# Side-chain substitutions in a minibinder against a Vibrio AraC-family regulator

The binder covers a largely helical surface of an AraC-family transcriptional regulator from Vibrio. This surface runs from an aspartate and a phenylalanine near the N-terminus, across a central helix, to a loop and helix near the C-terminus. The 85-residue minibinder meets it mainly through its own first and third helices.

Target sequence: MTWHANFTDQVFTALMPYVREHNLTLDNAAKLLKMSPRTLQRRLNEERTNFRHIKDNLLFTVAVEMMGEELSLTHIASQLGFSDISHFSRSFKRISGLTPKLYQRTVLSLNPSQR

Starting binder: MDELFDMIEDLKEKMLELIEEQQRGDDGDDKITRREIERFRKRLKEVEEKAEKVEDSVEFKVRLRVLQDYFRALEKYYEEQEANQ

Folding the sequences together gives this model.
């Protein structure tokens, strides 16, 4: 069975440039997409996903890109709208299985001391 | 979709166990074998081929990236392990 997520992919692509500029909520994401929050959530639900899943995946993707830019994990957490590093770590671990620090050190093989 | 998701999560869990073992610095009892690394490589290639058939799924692309990153880490550990023998 081939799963196809045309609207979900469009949302992901459209929101990606704004992740570092905004703390993405359902409301402000819907505004960026020029639709109501109810319509956004409904269309995502029709594709068996939801805004939280999209947000988690967006934040993970951008966080990994920012790790390659030699930004500190504290800076990354703040810029992505997390109130502290612990909330960032939980969100990141939900997608990757590892904390951001461990992912950076082991999986990406980046040297955190050079930041 | 469920089958591909299950394959990705199962493979990720197995790789994570090995990565965590390497992080703890356990004795050489937990060496990664050539057979294991080749099995992971084969299974990853199977996932990659199936994932190509769902091309516009960003959610699967993210999961696949994590899995590929895990495998790259295991390859590095294996190569370092073999270089020290």
């Amino acid at each position: 069975m081939t799963w196809h997520a045309n609207f979900t992919d469009q949302v992901f692509t459209a929101l990606m440039p704004y992740v570092r500029e905004h703390n993405l909520t359902l409301d402000n994401a819907a505004k960026l997409l020029k639709m109501s929050p109810r319509t956004l959530q409904r269309r995502l639900n029709e594709e068996r996903t939801n805004f939280r899943h999209i947000k988690d995946n967006l934040l993970f993707t951008v966080a990994v890109e920012m790790m390659g830019e030699e930004l500190s994990l504290t800076h990354i957490a703040s810029q992505l709208g997390f109130s502290d590093i612990s909330h960032f770590s939980r969100s990141f671990k939900r997608i990757s299985g590892l904390t951001p620090k461990l992912y950076q050190r082991t999986v990406l093989s980046l040297n955190p001391s050079q930041r | 979709m469920d089958e591909l998701f299950d394959m990705i999560e199962d493979l990720k869990e197995k790789m994570l166990e090995l990565i965590e073992e390497q992080q703890r610095g356990d004795d050489g009892d937990d060496k990664i074998t050539r057979r294991e690394i080749e099995r992971f490589r084969k299974r990853l290639k199977e996932v990659e081929e199936k994932a190509e058939k769902v091309e516009d799924s960003v959610e699967f692309k993210v999961r696949l990236r994590v899995l590929q990153d895990y495998f790259r880490a295991l390859e590095k550990y294996y190569e370092e392990q073999e270089a020290n023998q």

All structures are computed, and every change in binding reflects a model's assessment of the interface, not a measurement. Substitutions are always in the binder, and each candidate is built from and compared with the current lead, initially the starting binder.

## 1. L16V

L16V, in the first helix, is predicted to bind better and becomes the current lead. Leucine touches target L98, whereas the shorter valine meets both G97 and L98. The pose shifts: binder K12 gains a hydrogen bond to the target's I95 backbone, while those to target Y103 and S109 disappear. A smaller side chain may let the helix settle closer.

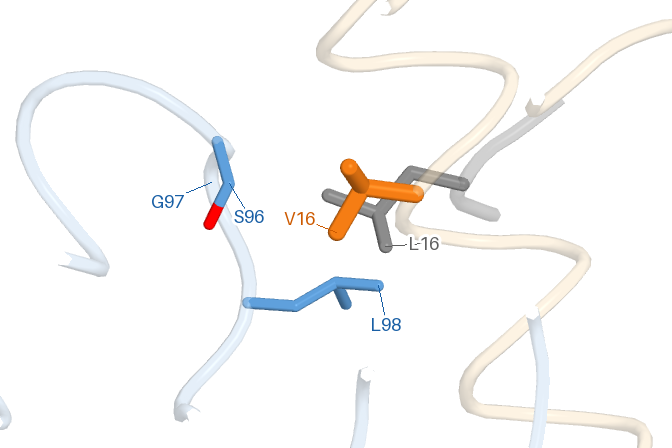
L16V beside target S96, G97 and L98, with the old side chain gray, the new one orange and target residues blue. In every panel, a dashed line is a polar contact in that particular model; the discussion ignores those that don't recur across predictions.

## 2. R72T

R72T, in the third helix, leaves predicted affinity about the same and is not kept. Arginine rests against target N111, while threonine has no lasting partner, suggesting that this peripheral contact contributes little.

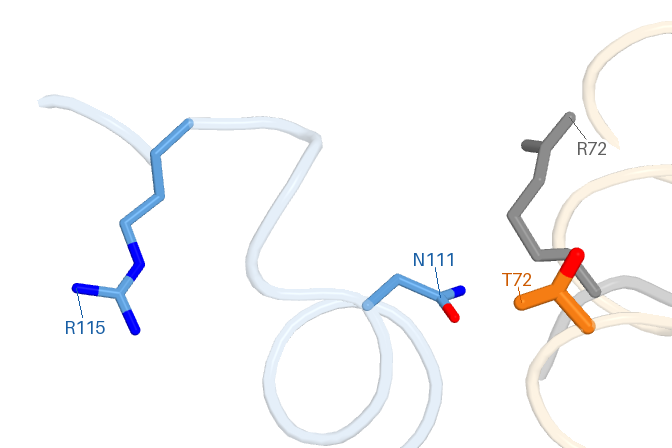
R72T with target N111 and R115.

## 3. E59R

E59R, early in the third helix, is predicted to bind about as well as the current lead, which stays. Glutamate hydrogen-bonds to target T49 and H53 and touches N57; arginine holds none of these contacts. Such polar bonds may offer little advantage over bonds to water.

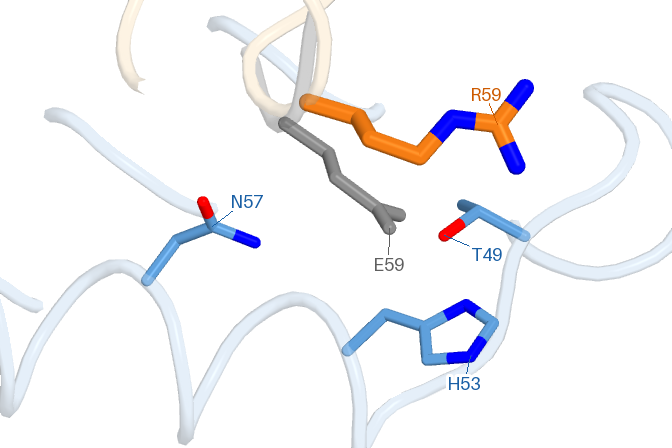
E59R with target T49, H53 and N57.

## 4. K53E, V58I and E59R

Together, K53E, V58I and E59R leave predicted affinity level and are not retained. Position 53, in the second helix, has no stable target contact either way. I58 keeps valine's contacts with target D9 and F12 and adds a backbone hydrogen bond to D9. R59 again gives up glutamate's hydrogen bonds, only grazing target R48 and N57.

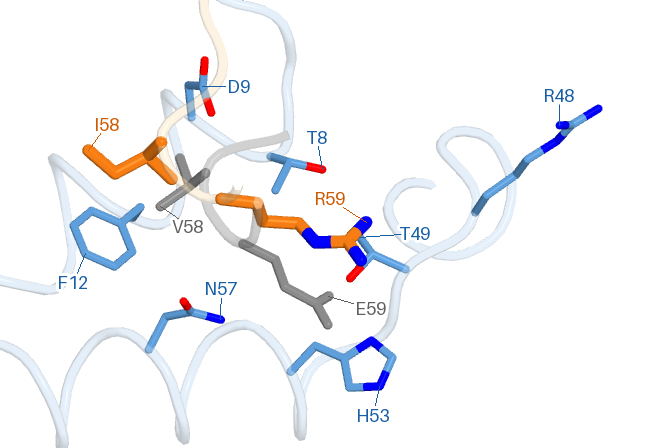
V58I and E59R with target D9, F12, R48, T49, H53 and N57.

## 5. Y70R

With Y70R, predicted affinity is far lower, and the current lead stands. This third-helix tyrosine hydrogen-bonds to the target's S96 backbone and lies against L98, Y103 and V107. The arginine variant cannot be placed reliably, so its contacts are unknown. A flexible, charged side chain probably suits this hydrophobic patch poorly.

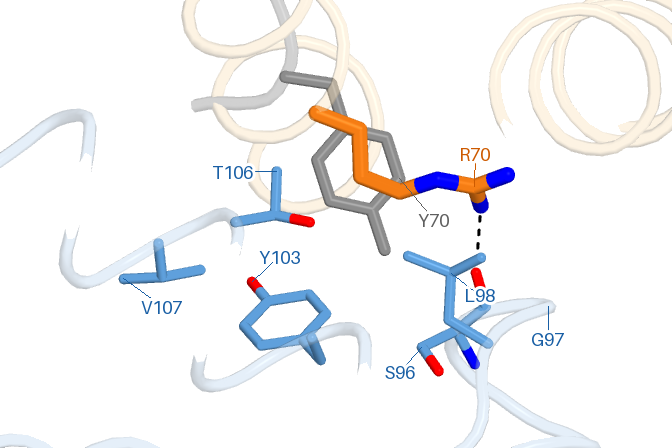
Y70R with target S96, L98, Y103 and V107.

## 6. V62I

V62I, in the third helix, is predicted to bind better and becomes the current lead. Both side chains touch target F12 and F60, so new partners do not explain the gain. Isoleucine's extra carbon may fill the space beside these rings more completely.

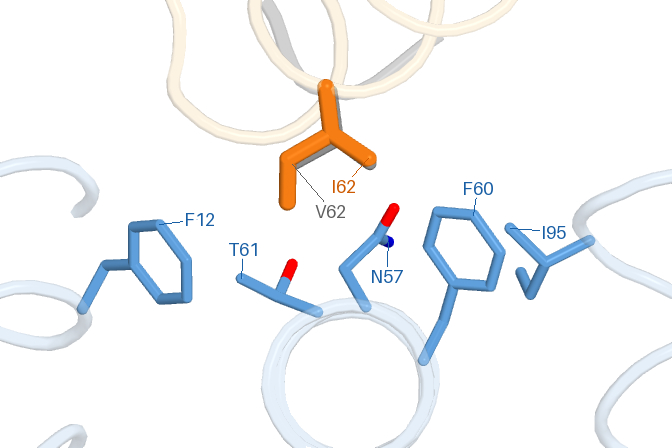
V62I with target F12, N57, F60, T61 and I95.

## 7. K76M

Predicted affinity is essentially unchanged by K76M, late in the third helix, and lysine stays. Either side chain touches target L110. Elsewhere, binder D2 gains a salt bridge to target R48 and binder Y77 loses L110, with no evident net benefit.

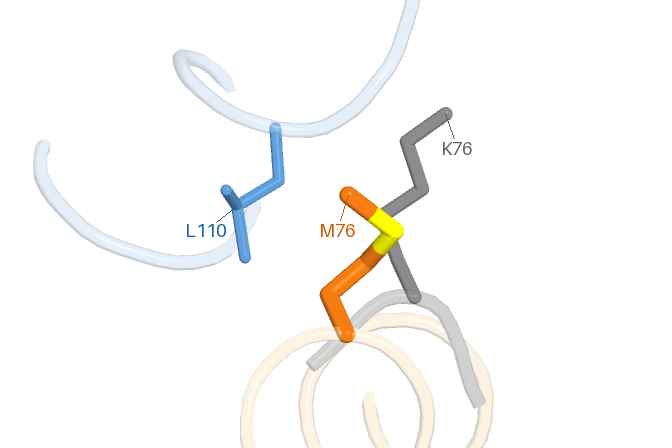
K76M beside target L110.

## 8. I62Y

I62Y is predicted to bind worse and is discarded. Tyrosine keeps target F12 but exchanges F60 for M16 and T61, while binder S57 gains a hydrogen bond to target D9. The ring may be too bulky for the space that isoleucine occupies.

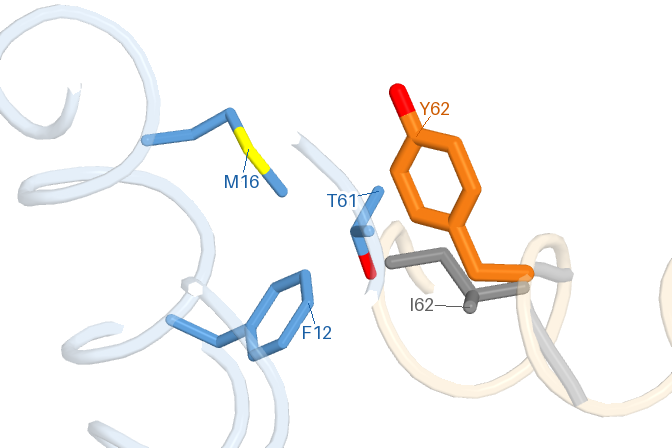
I62Y with target F12, M16 and T61, the old binder laid onto the new pose.

## 9. S57N, E59L and V66F

The combination of S57N, E59L and V66F has higher predicted affinity and becomes the current lead. Binder position 57, in a loop, remains only lightly engaged. E59, by now only brushing target H53 and N57, gives way to a leucine seated against target T8, F12 and N57. In the third helix, F66 extends valine's contact with target F60 to I95 and S96.

Binder I19 and Y77 also gain target L102 and T106, respectively. Broader nonpolar contact is a plausible explanation, but no single substitution can take the credit.

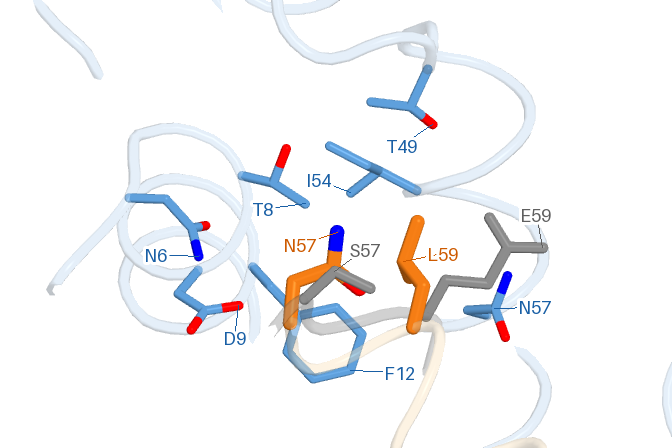
E59L and S57N with target N6, T8, D9, F12, T49, I54 and N57.

## 10. I19R

I19R, in the first helix, is predicted to bind far worse and is dropped. Isoleucine touches target L102 and T106; arginine keeps only T106. Binder V16 also loses target G97, and binder Q23 loses L102 and its hydrogen bond to R105. A long, charged residue appears to unsettle this stretch of helix.

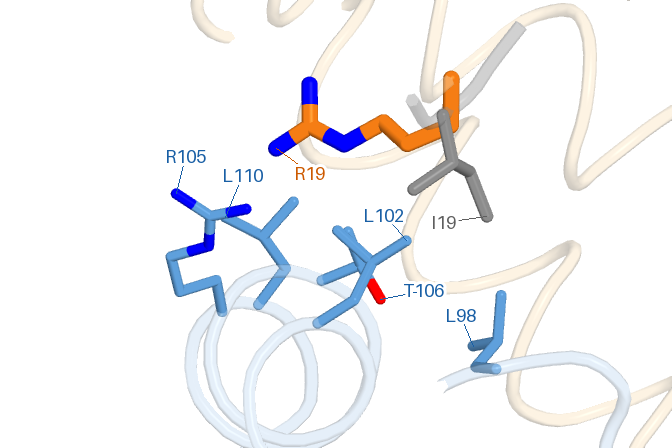
I19R with target L98, L102, R105, T106 and L110.

## 11. V16A

Predicted affinity is lower with V16A, so valine stays. Alanine still meets target G97 and L98, though binder I19 loses L102 and Y77 loses T106. Given the earlier result with leucine, the site seems to favor an intermediate size, which alanine may underfill.

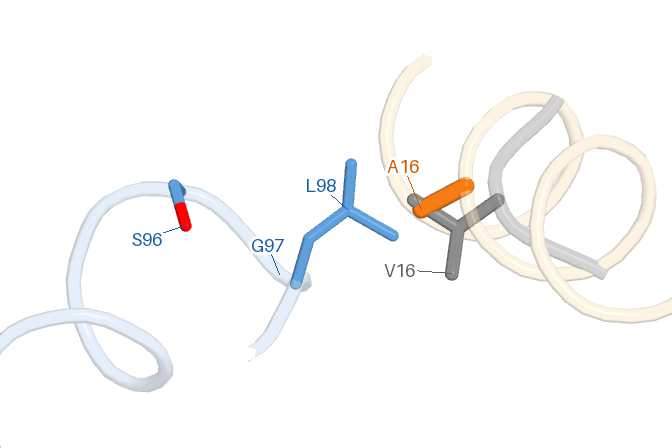
V16A with target S96, G97 and L98.

## 12. K12Q, I62Q and A73L

K12Q, I62Q and A73L together make no clear difference to predicted affinity and are not adopted. At binder position 12, the hydrogen bond moves from the target's I95 backbone to that of S96. Q62 touches target F60, where isoleucine in this lead touches F12 and N57. L73 firms up alanine's marginal contact with target T106, while binder I19 loses L102 and T106. Gains and losses may cancel.

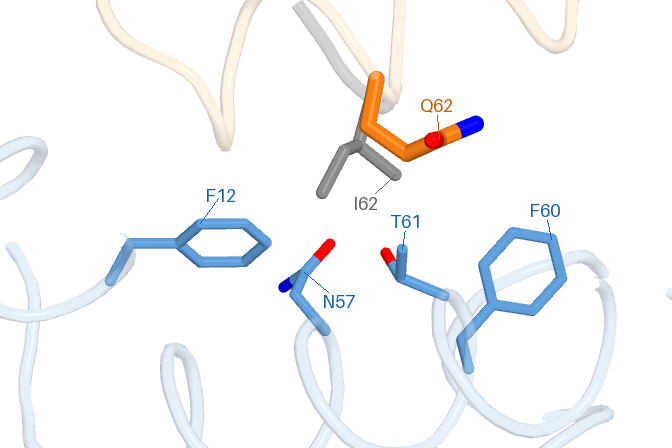
I62Q with target F12, N57, F60 and T61.

## 13. D69L

D69L, in the third helix, is predicted to bind much like the current lead, which is retained. Leucine keeps aspartate's contact with target V107 and adds Q114, while binder Y77 loses T106. The position seems to accept charged and nonpolar side chains alike.

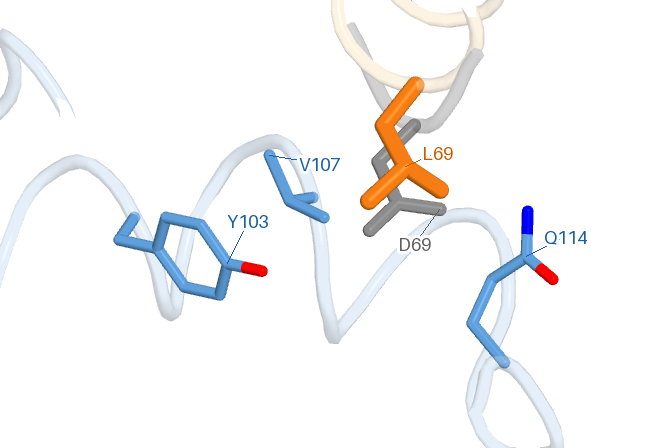
D69L with target Y103, V107 and Q114.

## 14. K76M

On the current lead, K76M again leaves predicted affinity steady and is set aside. Neither side chain now has a persistent target contact, which probably explains the indifference.

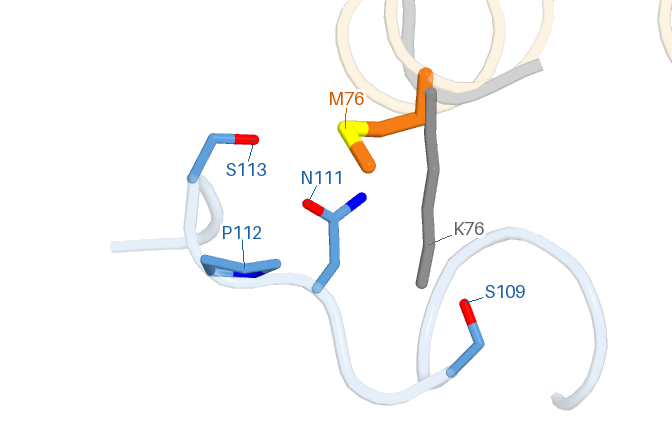
K76M with target S109, N111, P112 and S113.

## 15. I19R, R72A and K76M

Combining I19R, R72A and K76M gives far lower predicted affinity, and none is kept. R19 loses target T106 and only skims L102, and binder Q23 again loses L102 and its hydrogen bond to R105. Positions 72 and 76 make little or no contact before or after. I19R is the likely cause, since alone it produces a similarly large predicted loss.

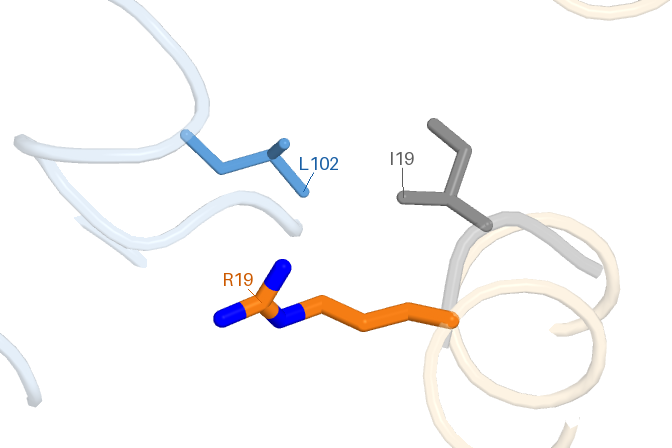
I19R beside target L102, the old binder laid onto the new pose.

## 16. F5W

F5W, early in the first helix, is predicted to bind no better or worse and is not carried forward. Neither ring holds a contact with the target, so the added bulk apparently has nothing to engage.

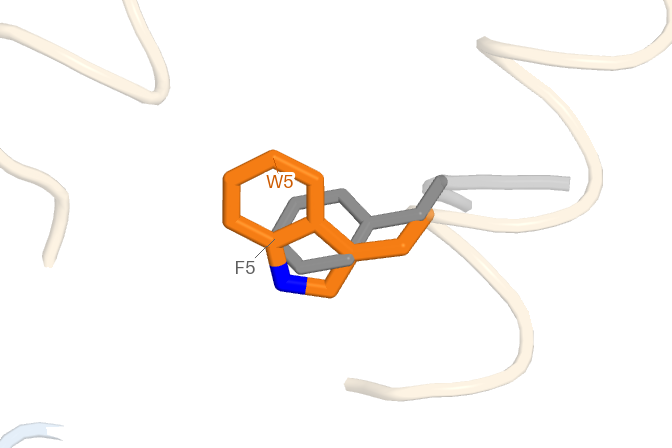
F5W, with no target residue close enough to draw.

## 17. F66N

With F66N, predicted affinity stays about level, and phenylalanine remains. Asparagine keeps target F60 but loses I95 and S96, while binder L59 gains target I54 and E20 replaces I19 against target L102. The ring's wider reach seems dispensable, which cautions against crediting V66F for the predicted gain in candidate 9.

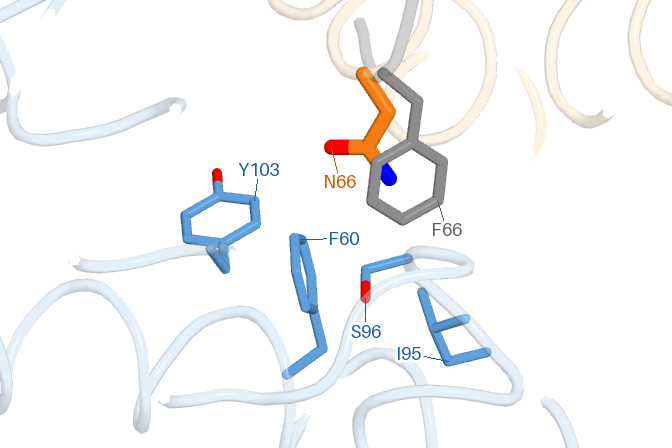
F66N with target F60, I95, S96 and Y103.

## 18. Q23M, V58I and Y70F

The candidate carrying Q23M, V58I and Y70F is predicted to bind worse and is not adopted. M23, in the first helix, keeps target L102 and T106 but loses glutamine's hydrogen bond to R105. I58 reproduces valine's contacts. F70 keeps target L98 and V107 but loses Y103 and, lacking a hydroxyl, the bond to the S96 backbone. The missing hydrogen bonds are plausible causes, though neither is tested alone.

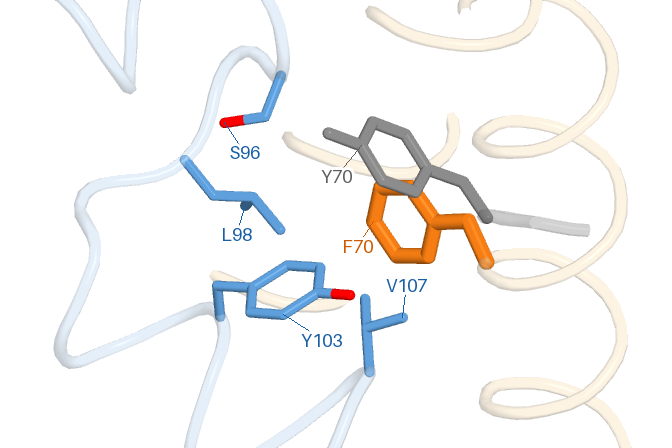
Y70F with target S96, L98, Y103 and V107.

## The final design and the target's preferences

The best design overall is candidate 9, which carries L16V, S57N, E59L, V62I and V66F. It is predicted to bind far better than the starting binder, and its interface is modelled with confidence.

Final binder: MDELFDMIEDLKEKMVELIEEQQRGDDGDDKITRREIERFRKRLKEVEEKAEKVEDNVLFKIRLRFLQDYFRALEKYYEEQEANQ

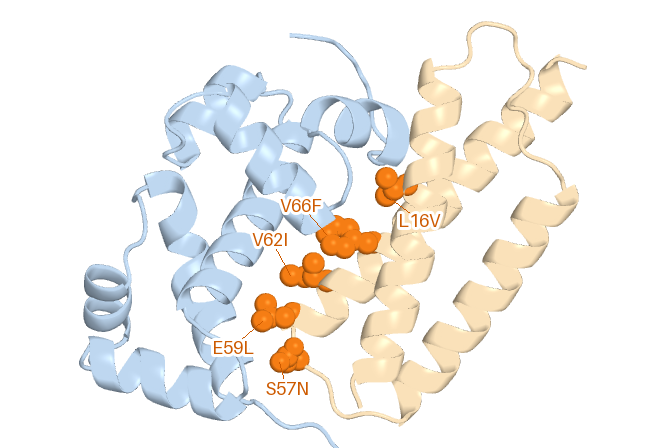
The final complex, with the target pale blue, the binder pale orange and side chains that differ from the start as orange spheres.

Around target G97, L98, L102 and T106, the predictions favor compact, branched hydrophobic residues on the binder's first helix: valine at 16 and isoleucine at 19. They also favor keeping binder Y70 and, more tentatively, Q23, both of which pair packing with a hydrogen bond.

Around target F12, they favor isoleucine at binder position 62, flanked by V58 and L59, although the leucine is supported only in combination. Binder positions 5, 66, 69, 72 and 76 tolerate the alternatives tried. The clearest things to avoid, according to the predictions, are arginine at 19 or 70, a bulky tyrosine at 62, and a side chain as small as alanine at 16.